# Antibody Fv variants against the helices of EspC

A phenylalanine with an arginine one helical turn away on either side was the most distinctive residue of this site, an aromatic ring between positive charges. It belonged to the target, the excreted virulence factor EspC from Streptomyces.

Target sequence: MPQPDNPAHTDSQTVAQRIEALYGQPLAELEALADVPESTLLAALTGNHSALAFAERNIAFQLERLRELTSPEREIGRFDAGHILDCARRIAESVATRDAYAKSTGAVLGGLRRTTAPDTQPPAPPVSAAPTAATSRTR

Starting Fv: VH: QVQLQESGAGLVKPSETLSLTCGVAGGSISDDFWSWIRQPPGKGLEWIGEIFSSRLTNRNPSLKSRVTISVDTSKSQFSLKLSSVTAADTAVYYCARANVRLGPFGYFDYWGQGTLVTVSS VL: DIQMTQSPSILSASVGDRVTITCRASQSISYDLAWYQQKPGKAPTLVIYDTSKLQSGVPSRFSGTESGTEFTLTISSLQPDDFATYYCQQAYNLSPTFGQGTKLEIK

Computed backbone of the complex, before any changes:
């Protein structure tokens, strides 16, 4: 099977779309539902998506900053040289983070596709089924 | 050029949900980072959370389980819900913009005027 | 969680003075630091970002520097409009944190 058509193939947008398809809800709603301590699968998926998205955002920002810092019109002093080195280091760190989270999240989502129905179950309610239970769950 | 305005109830009972809305004028709400920041009376500033690209949220870990941030692009508004409030949540609440060109993790170049929310029975 | 510690808590000065306010980070934050000015009853306003870059409309008497994890805001000749509380803020990671503030008062 060919890989996804995006050259990055497991980017945060793709991960978001797959999570939303799995749960049938927008990601922002799912992130609110994942706030229960030790919520397992949903918290892991939304957390990994967030880490992936923030790594992507930092790579894009640092690349643009590096382009500015290395502009031919710019005089390069010792302060500028330090910032150039810092940009390169932050890019390398964020690339490693992006690749790690893309790989781990893609593997989890791939496994779920093989073992679950296309219409996945929403997160469990926060309280028991008592008819008038005093629930703090919000909808 | 960008203008932010908080609105919502100024008095909330303990254990209930604090709900605020920030109206955004003079900018595209889908293009920037939008944050909620609070300041208890006489104290410093605490970042609550942000929404980015109109869908991705990031929240202060100490508040995370109680915070929901959402956006309505058609109304150019974003909102805060803080559940299970106590007296410790009494503060002036600000909405703020972090311009994506200034940095990826929040330099807040525009702020609303702030709204005091008091948690009291 | 990156702690930002400001000193002094209160600084008394006269118009025309050169004043400095410091902010120490609990770890390296590169140059990802902002300074905000807040007057009573008003929202904070951005003064400096990226350690030393002046926000648009901020007078050139404001400047910022760093040495390691210690960051300094300097006002070279204090004006009446500069009496306010100043906060530093790191933007190095996903959880921005602020210093506790420095109140700059008229002597």
């Amino acid at each position: 099977m060919p890989q996804p058509d995006n050259p990055a193939h497991t980017d945060s947008q793709t991960v978001a779309q797959r999570i939303e398809a799995l749960y049938g809800q927008p990601l922002a709603e799912l992130e609110a539902l994942a706030d229960v301590p030790e919520s397992t699968l949903l918290a892991a998926l939304t957390g990994n998506h967030s880490a992936l998205a923030f790594a992507e955002r930092n790579i894009a920002f640092q690349l643009e900053r590096l382009r500015e810092l290395t502009s031919p019109e710019r005089e390069i002093g010792r302060f500028d040289a330090g910032h150039i080195l810092d940009c390169a280091r932050r890019i390398a760190e964020s690339v490693a983070t992006r690749d790690a989270y893309a790989k781990s999240t893609g593997a989890v989502l791939g496994g779920l596709r093989r073992t679950t129905a296309p219409d996945t179950q929403p997160p469990a309610p926060p309280v028991s089924a008592a008819p008038t239970a005093a629930t703090s769950r919000t909808r | 050029q960008v203008q932010l305005q908080e609105s919502g109830a100024g008095l909330v009972k303990p254990s209930e949900t604090l709900s605020l809305t920030c109206g955004v004028a003079g900018g595209s709400i889908s293009d920037d980072f939008w944050s909620w920041i609070r300041q208890p009376p006489g104290k410093g500033l605490e970042w609550i959370g942000e929404i980015f690209s109109s869908r991705l949220t990031n929240r202060n870990p100490s508040l995370k389980s109680r915070v929901t941030i959402s956006v309505d692009t058609s109304k150019s508004q974003f909102s805060l819900k803080l559940s299970s409030v106590t007296a410790a949540d009494t503060a002036v609440y600000y909405c703020a913009r972090a311009n994506v060109r200034l940095g990826p993790f929040g330099y807040f170049d525009y702020w609303g005027q702030g709204t005091l929310v008091t948690v009291s029975s | 969680d990156i702690q930002m510690t400001q000193s002094p808590s209160i600084l008394s000065a006269s118009v025309g003075d050169r004043v400095t306010i410091t902010c120490r980070a609990s770890q390296s934050i590169s140059y990802d630091l902002a300074w905000y000015q807040q007057k009573p009853g008003k929202a904070p306003t951005l003064v400096i970002y990226d350690t030393s870059k002046l926000q648009s409309g901020v007078p050139s008497r404001f400047s910022g520097t760093e040495s390691g994890t210690e960051f300094t805001l300097t006002i070279s000749s204090l004006q009446p409009d500069d009496f306010a509380t100043y906060y530093c803020q790191q933007a190095y990671n996903l959880s921005p944190t602020f210093g506790q503030g420095t109140k700059l008062e008229i002597k």

That residue was target Phe61. The binder's heavy and light chains are called HC and LC, each numbered sequentially rather than by an antibody scheme. All structures and binding outcomes here were computed predictions, and none was measured in an experiment.

## 1. HC Gly103Met

The starting Fv, the current lead at the outset, could not be placed reliably on the target, so HC Gly103 in CDR-H3 had no assignable contacts. Methionine there was expected to reduce affinity and was dropped. The placement stayed uncertain, though the loop may have needed glycine's backbone freedom.

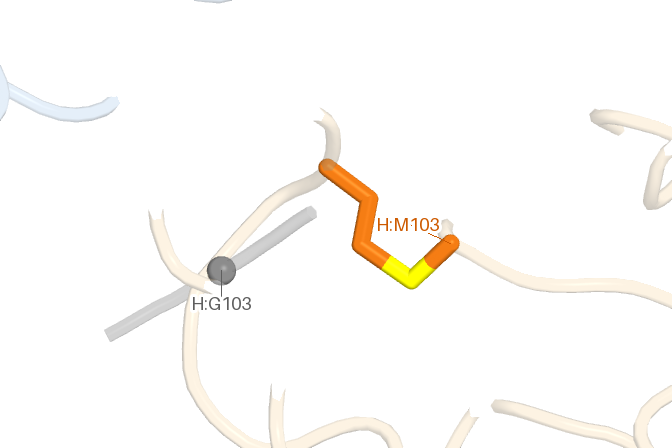
HC Gly103Met, with the old binder laid onto the new pose, the old side chain gray and the new orange, and no target residue (blue in other close-ups) near enough to draw. Only one of the repeated predictions is pictured each time, with dashes for its possible hydrogen bonds; some don't hold up in repeat predictions, and the text doesn't count them.

## 2. LC Asp50Leu

Leucine replaced LC Asp50 in CDR-L2, whose partners were likewise unknown. The design was expected to leave affinity about the same, and the aspartate stayed. Neither version docked convincingly, so the tie said little about the value of the charge.

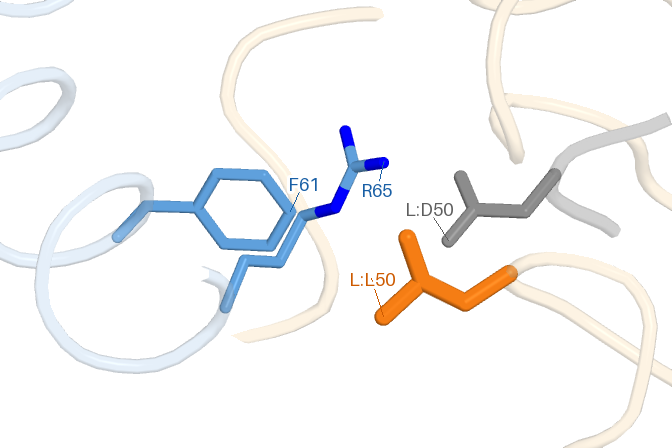
LC Asp50Leu, with target Phe61 and Arg65.

## 3. HC Thr57Ser

This edit took a methyl group from HC Thr57, a CDR-H2 residue with no established contacts. Predicted affinity was essentially unchanged, and the current lead stood. The pose remained unresolved, and a swap that kept the hydroxyl was perhaps too mild to matter.

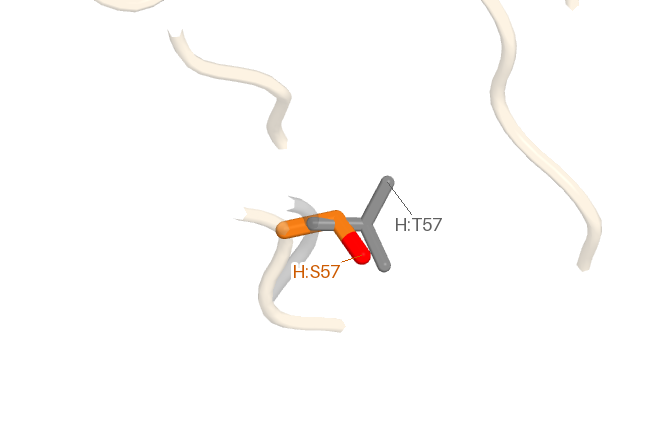
HC Thr57Ser, with the old binder overlaid on the new pose and no target residue close enough to draw.

## 4. LC Ser30Lys

LC Ser30 in CDR-L1, with no identifiable partner, became lysine. A reduction in affinity was expected, so serine was retained. The edit added length and positive charge, but no trustworthy interface emerged to show whether either was responsible.

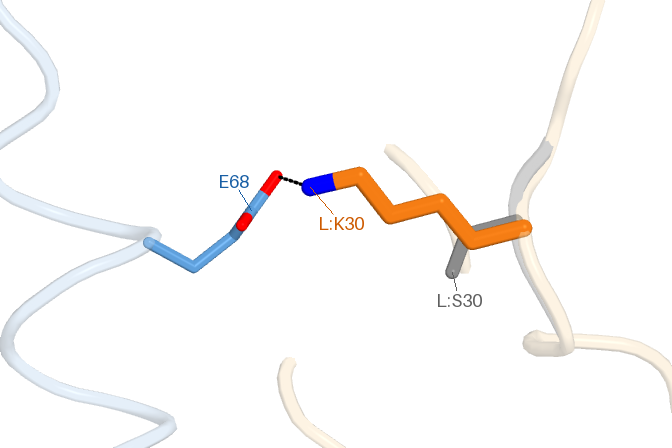
LC Ser30Lys near target Glu68, with the old binder overlaid on the new pose.

## 5. HC Leu102Ile

In CDR-H3, HC Leu102, whose contacts were undefined, was exchanged for its isomer isoleucine. This was expected to reduce affinity and was set aside. Docking was still ambiguous, but branching closer to the backbone might have restricted the loop unfavorably.

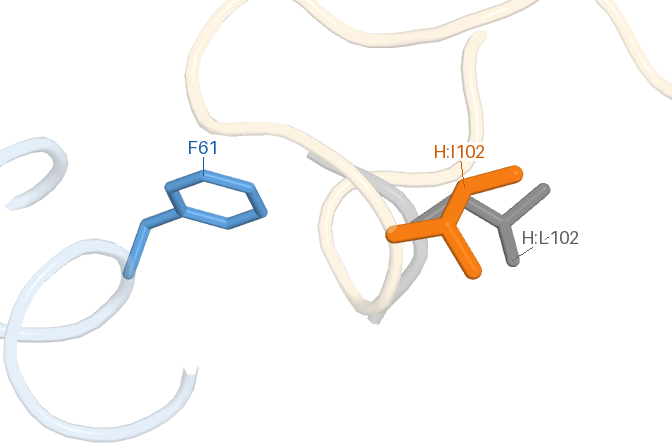
HC Leu102Ile near target Phe61, with the old binder superposed on the new pose.

## 6. LC Asp32Asn

An amide replaced the carboxylate of LC Asp32 in CDR-L1, which had no assignable partner in the current lead. Affinity was expected to fall, and the edit was not kept. No dependable pose resulted. Because the side chains were so similar in size, the lost negative charge was a plausible cause.

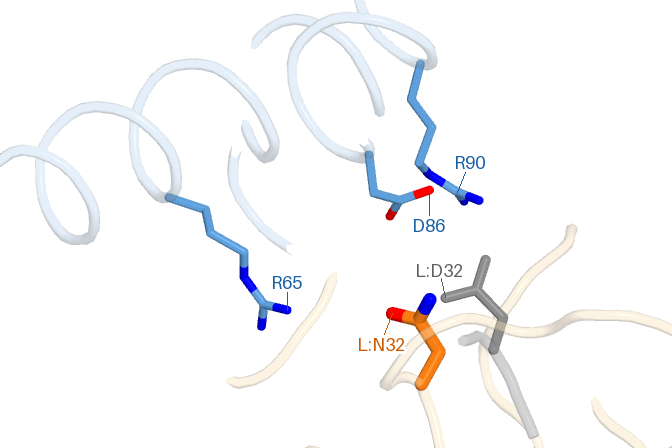
LC Asp32Asn, with target Arg65, Asp86 and Arg90.

## 7. LC Tyr31His

The neighboring LC Tyr31, its contacts also unknown, was changed to histidine. The smaller ring was expected to reduce affinity, leaving the current lead in place. Lost aromatic surface may have mattered, although the complex was too uncertain to show it.

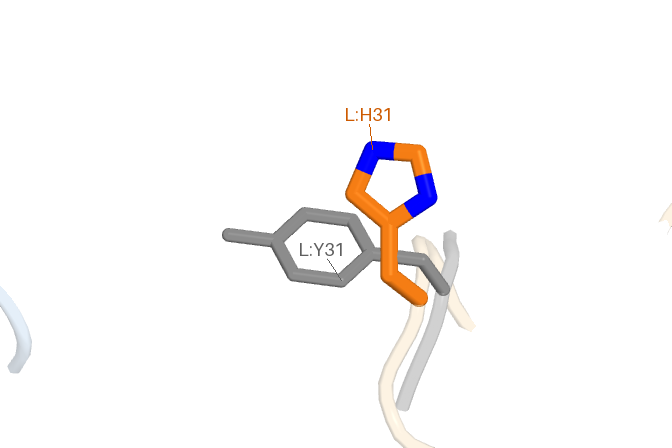
LC Tyr31His, with the old binder laid onto the new pose and no target residue within drawing distance.

## 8. LC Tyr31Pro

The same tyrosine, still without a defined place on the target, next became proline. This design was also expected to reduce affinity and was discarded. It offered no reliable contacts to interpret, but proline removed the ring and constrained the backbone, and either could have hurt CDR-L1.

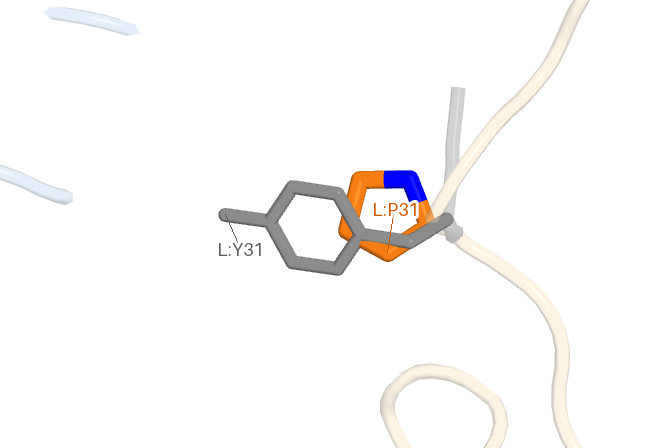
LC Tyr31Pro, with the old binder superposed on the new pose and no target residue near enough to show.

## 9. LC Ser30Arg

Arginine was tried at LC Ser30, whose surroundings on the target remained undetermined. The edit was expected to reduce affinity, so serine stayed. The binding mode was again unclear. Taken with lysine, the result suggested that long, positive side chains suited this position poorly.

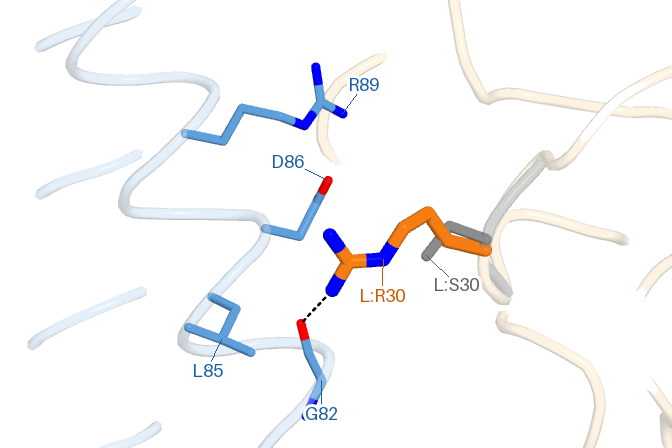
LC Ser30Arg, with target Gly82, Leu85, Asp86 and Arg89 and the old binder overlaid on the new pose.

## 10. HC Arg55Gly

This edit removed the side chain of HC Arg55 in CDR-H2, for which no contacts could be assigned. It was expected to enhance affinity greatly, and the design became the current lead.

The Fv now took a defined pose, in which HC Gly55 only grazed target Ala28 and Glu31. Such light contact was unlikely to explain the gain. More probably the arginine had obstructed docking, through its bulk or its charge near an arginine-rich site, or glycine allowed a better turn in the loop.

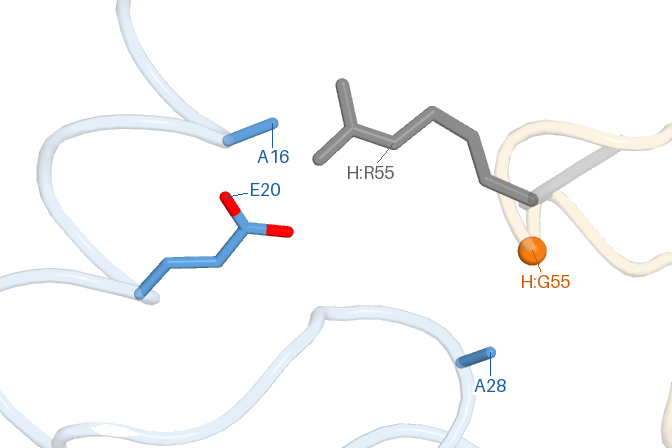
HC Arg55Gly, with target Ala16, Glu20 and Ala28.

## 11. HC Phe52Asp

With HC Gly55 in place, aspartate replaced HC Phe52, a CDR-H2 residue that made no persistent contact with the target. Enhanced affinity was expected, and the edit was carried forward.

The aspartate found no steady partner in this design either, so direct contacts did not explain the result. Trading an unengaged hydrophobic ring for a negative charge may have improved the general electrostatic match with the target's arginines.

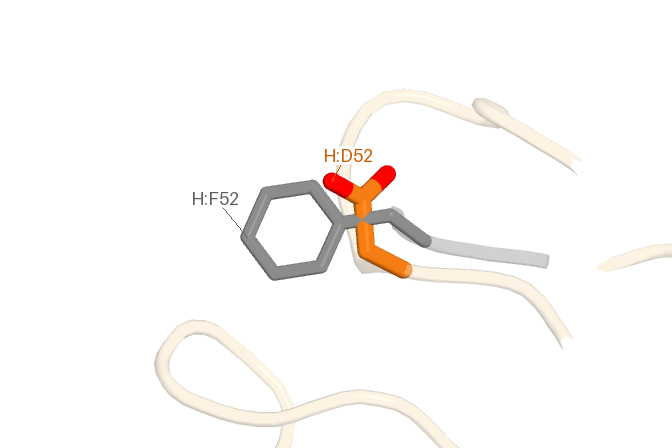
HC Phe52Asp, with no target residue close enough to draw.

## 12. LC Tyr31His

Histidine was tried again at LC Tyr31, now alongside both retained CDR-H2 edits. In the current lead, the tyrosine hydrogen-bonded to target Arg65 and lay against Arg65, Leu69 and His83. The edit was expected to reduce affinity sharply and was rejected.

LC His31 hydrogen-bonded to and rested against target His83, but no longer engaged Arg65 or Leu69. Elsewhere, HC Glu50 gained a salt bridge to target Arg57, while HC Pro104 lost its packing against that arginine. Tyrosine probably had the reach and surface to span this patch, a reading consistent with the earlier histidine and proline designs.

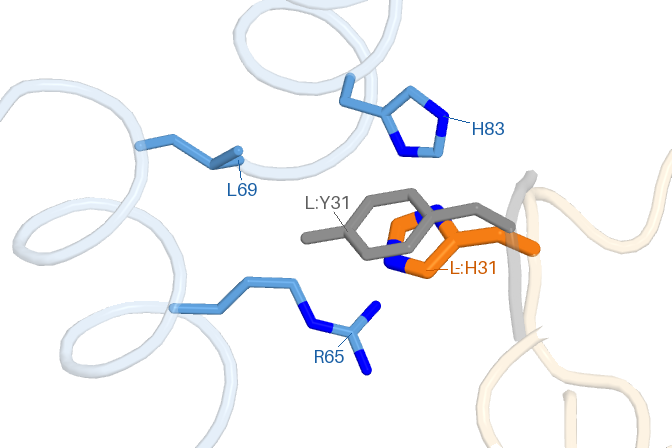
LC Tyr31His, with target Arg65, Leu69 and His83.

## 13. HC Leu102Trp

HC Leu102, which only brushed target Phe61 in the current lead, was enlarged to tryptophan. This was expected to enhance affinity, and the design took over as the current lead.

The tryptophan itself touched Phe61 just as lightly, but other contacts changed. HC Asp52 formed a salt bridge with target Arg57, and HC Pro104 left target Phe61 to settle against Phe54 and Asn58. The benefit therefore seemed indirect, perhaps a reseating of CDR-H3. An influence on loop shape would also fit the loss predicted for isoleucine here.

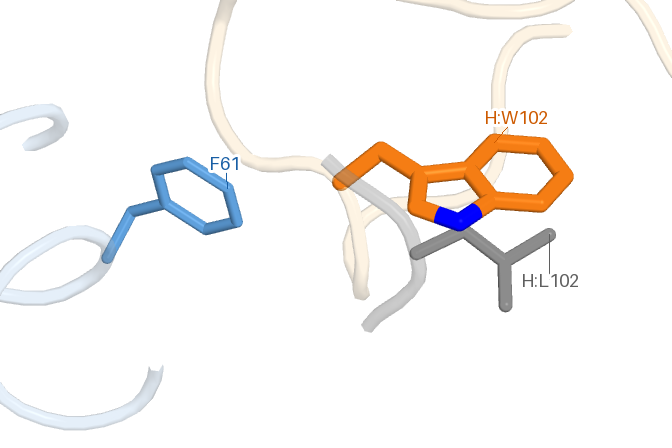
HC Leu102Trp, with target Phe61.

## 14. HC Phe105Leu

Leucine replaced HC Phe105 in CDR-H3, whose ring lay against target Asn58 and Phe61. A large reduction in affinity was expected, and phenylalanine was kept.

The leucine held no lasting contact with the target, and the whole pose shifted. Hydrophobicity alone was apparently insufficient. A flat aromatic ring probably fitted against target Phe61 and steadied the loop in a way that a shorter, branched side chain could not.

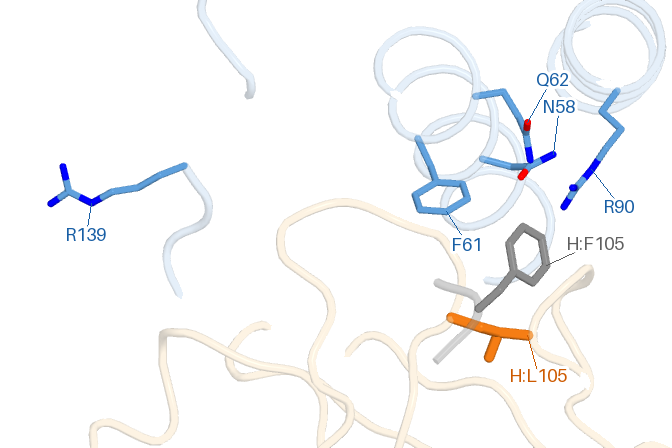
HC Phe105Leu, with target Asn58, Phe61, Gln62, Arg90 and Arg139.

## The best design

The best design overall was design 13, which carried HC Phe52Asp, Arg55Gly and Leu102Trp with an unchanged LC. Together these edits were expected to enhance affinity greatly over the start, and the interface was modelled with confidence.

Final Fv: VH: QVQLQESGAGLVKPSETLSLTCGVAGGSISDDFWSWIRQPPGKGLEWIGEIDSSGLTNRNPSLKSRVTISVDTSKSQFSLKLSSVTAADTAVYYCARANVRWGPFGYFDYWGQGTLVTVSS VL: DIQMTQSPSILSASVGDRVTITCRASQSISYDLAWYQQKPGKAPTLVIYDTSKLQSGVPSRFSGTESGTEFTLTISSLQPDDFATYYCQQAYNLSPTFGQGTKLEIK

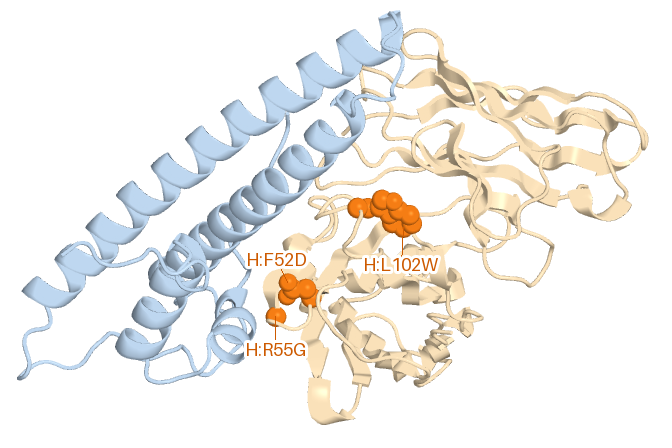
The whole final complex, with the target pale blue, the binder pale orange and the side chains that differ from the start as orange spheres.

## What this target wants from a binder

The predictions favored aromatic packing against the helices, supported by acidic partners for the target's arginines. The clearest preferences were phenylalanine at HC 105, against target Asn58 and Phe61, and tyrosine at LC 31, across target Arg65, Leu69 and His83.

Among the acids, HC Asp52 paired with target Arg57, LC Asp32 with Arg65 and Arg90, and LC Asp50 with Arg65. The LC aspartates were edited only before a pose emerged, when neutralizing Asp32 was unfavorable and replacing Asp50 made little difference.

Other contacts were modelled but never tested by an edit. Target Phe54 was surrounded by HC Phe33, Leu56, Asn58 and Pro104 and LC Leu94, a largely hydrophobic set. LC Tyr92 hydrogen-bonded to target Asp86, Arg89 and Arg90, the last through a backbone interaction. The framework residue LC Glu66 met target Phe79 and His83, and HC Arg59 formed a salt bridge with target Asp35.

At the margins of the interface, the predictions favored glycine at HC 55 and tryptophan at HC 102, probably for how they let the loops sit. They disfavored arginine at HC 55, histidine or proline at LC 31, and leucine at HC 105. On the weaker evidence of the poorly docked start, they also argued against long basic residues at LC 30, isoleucine at HC 102 and methionine at HC 103.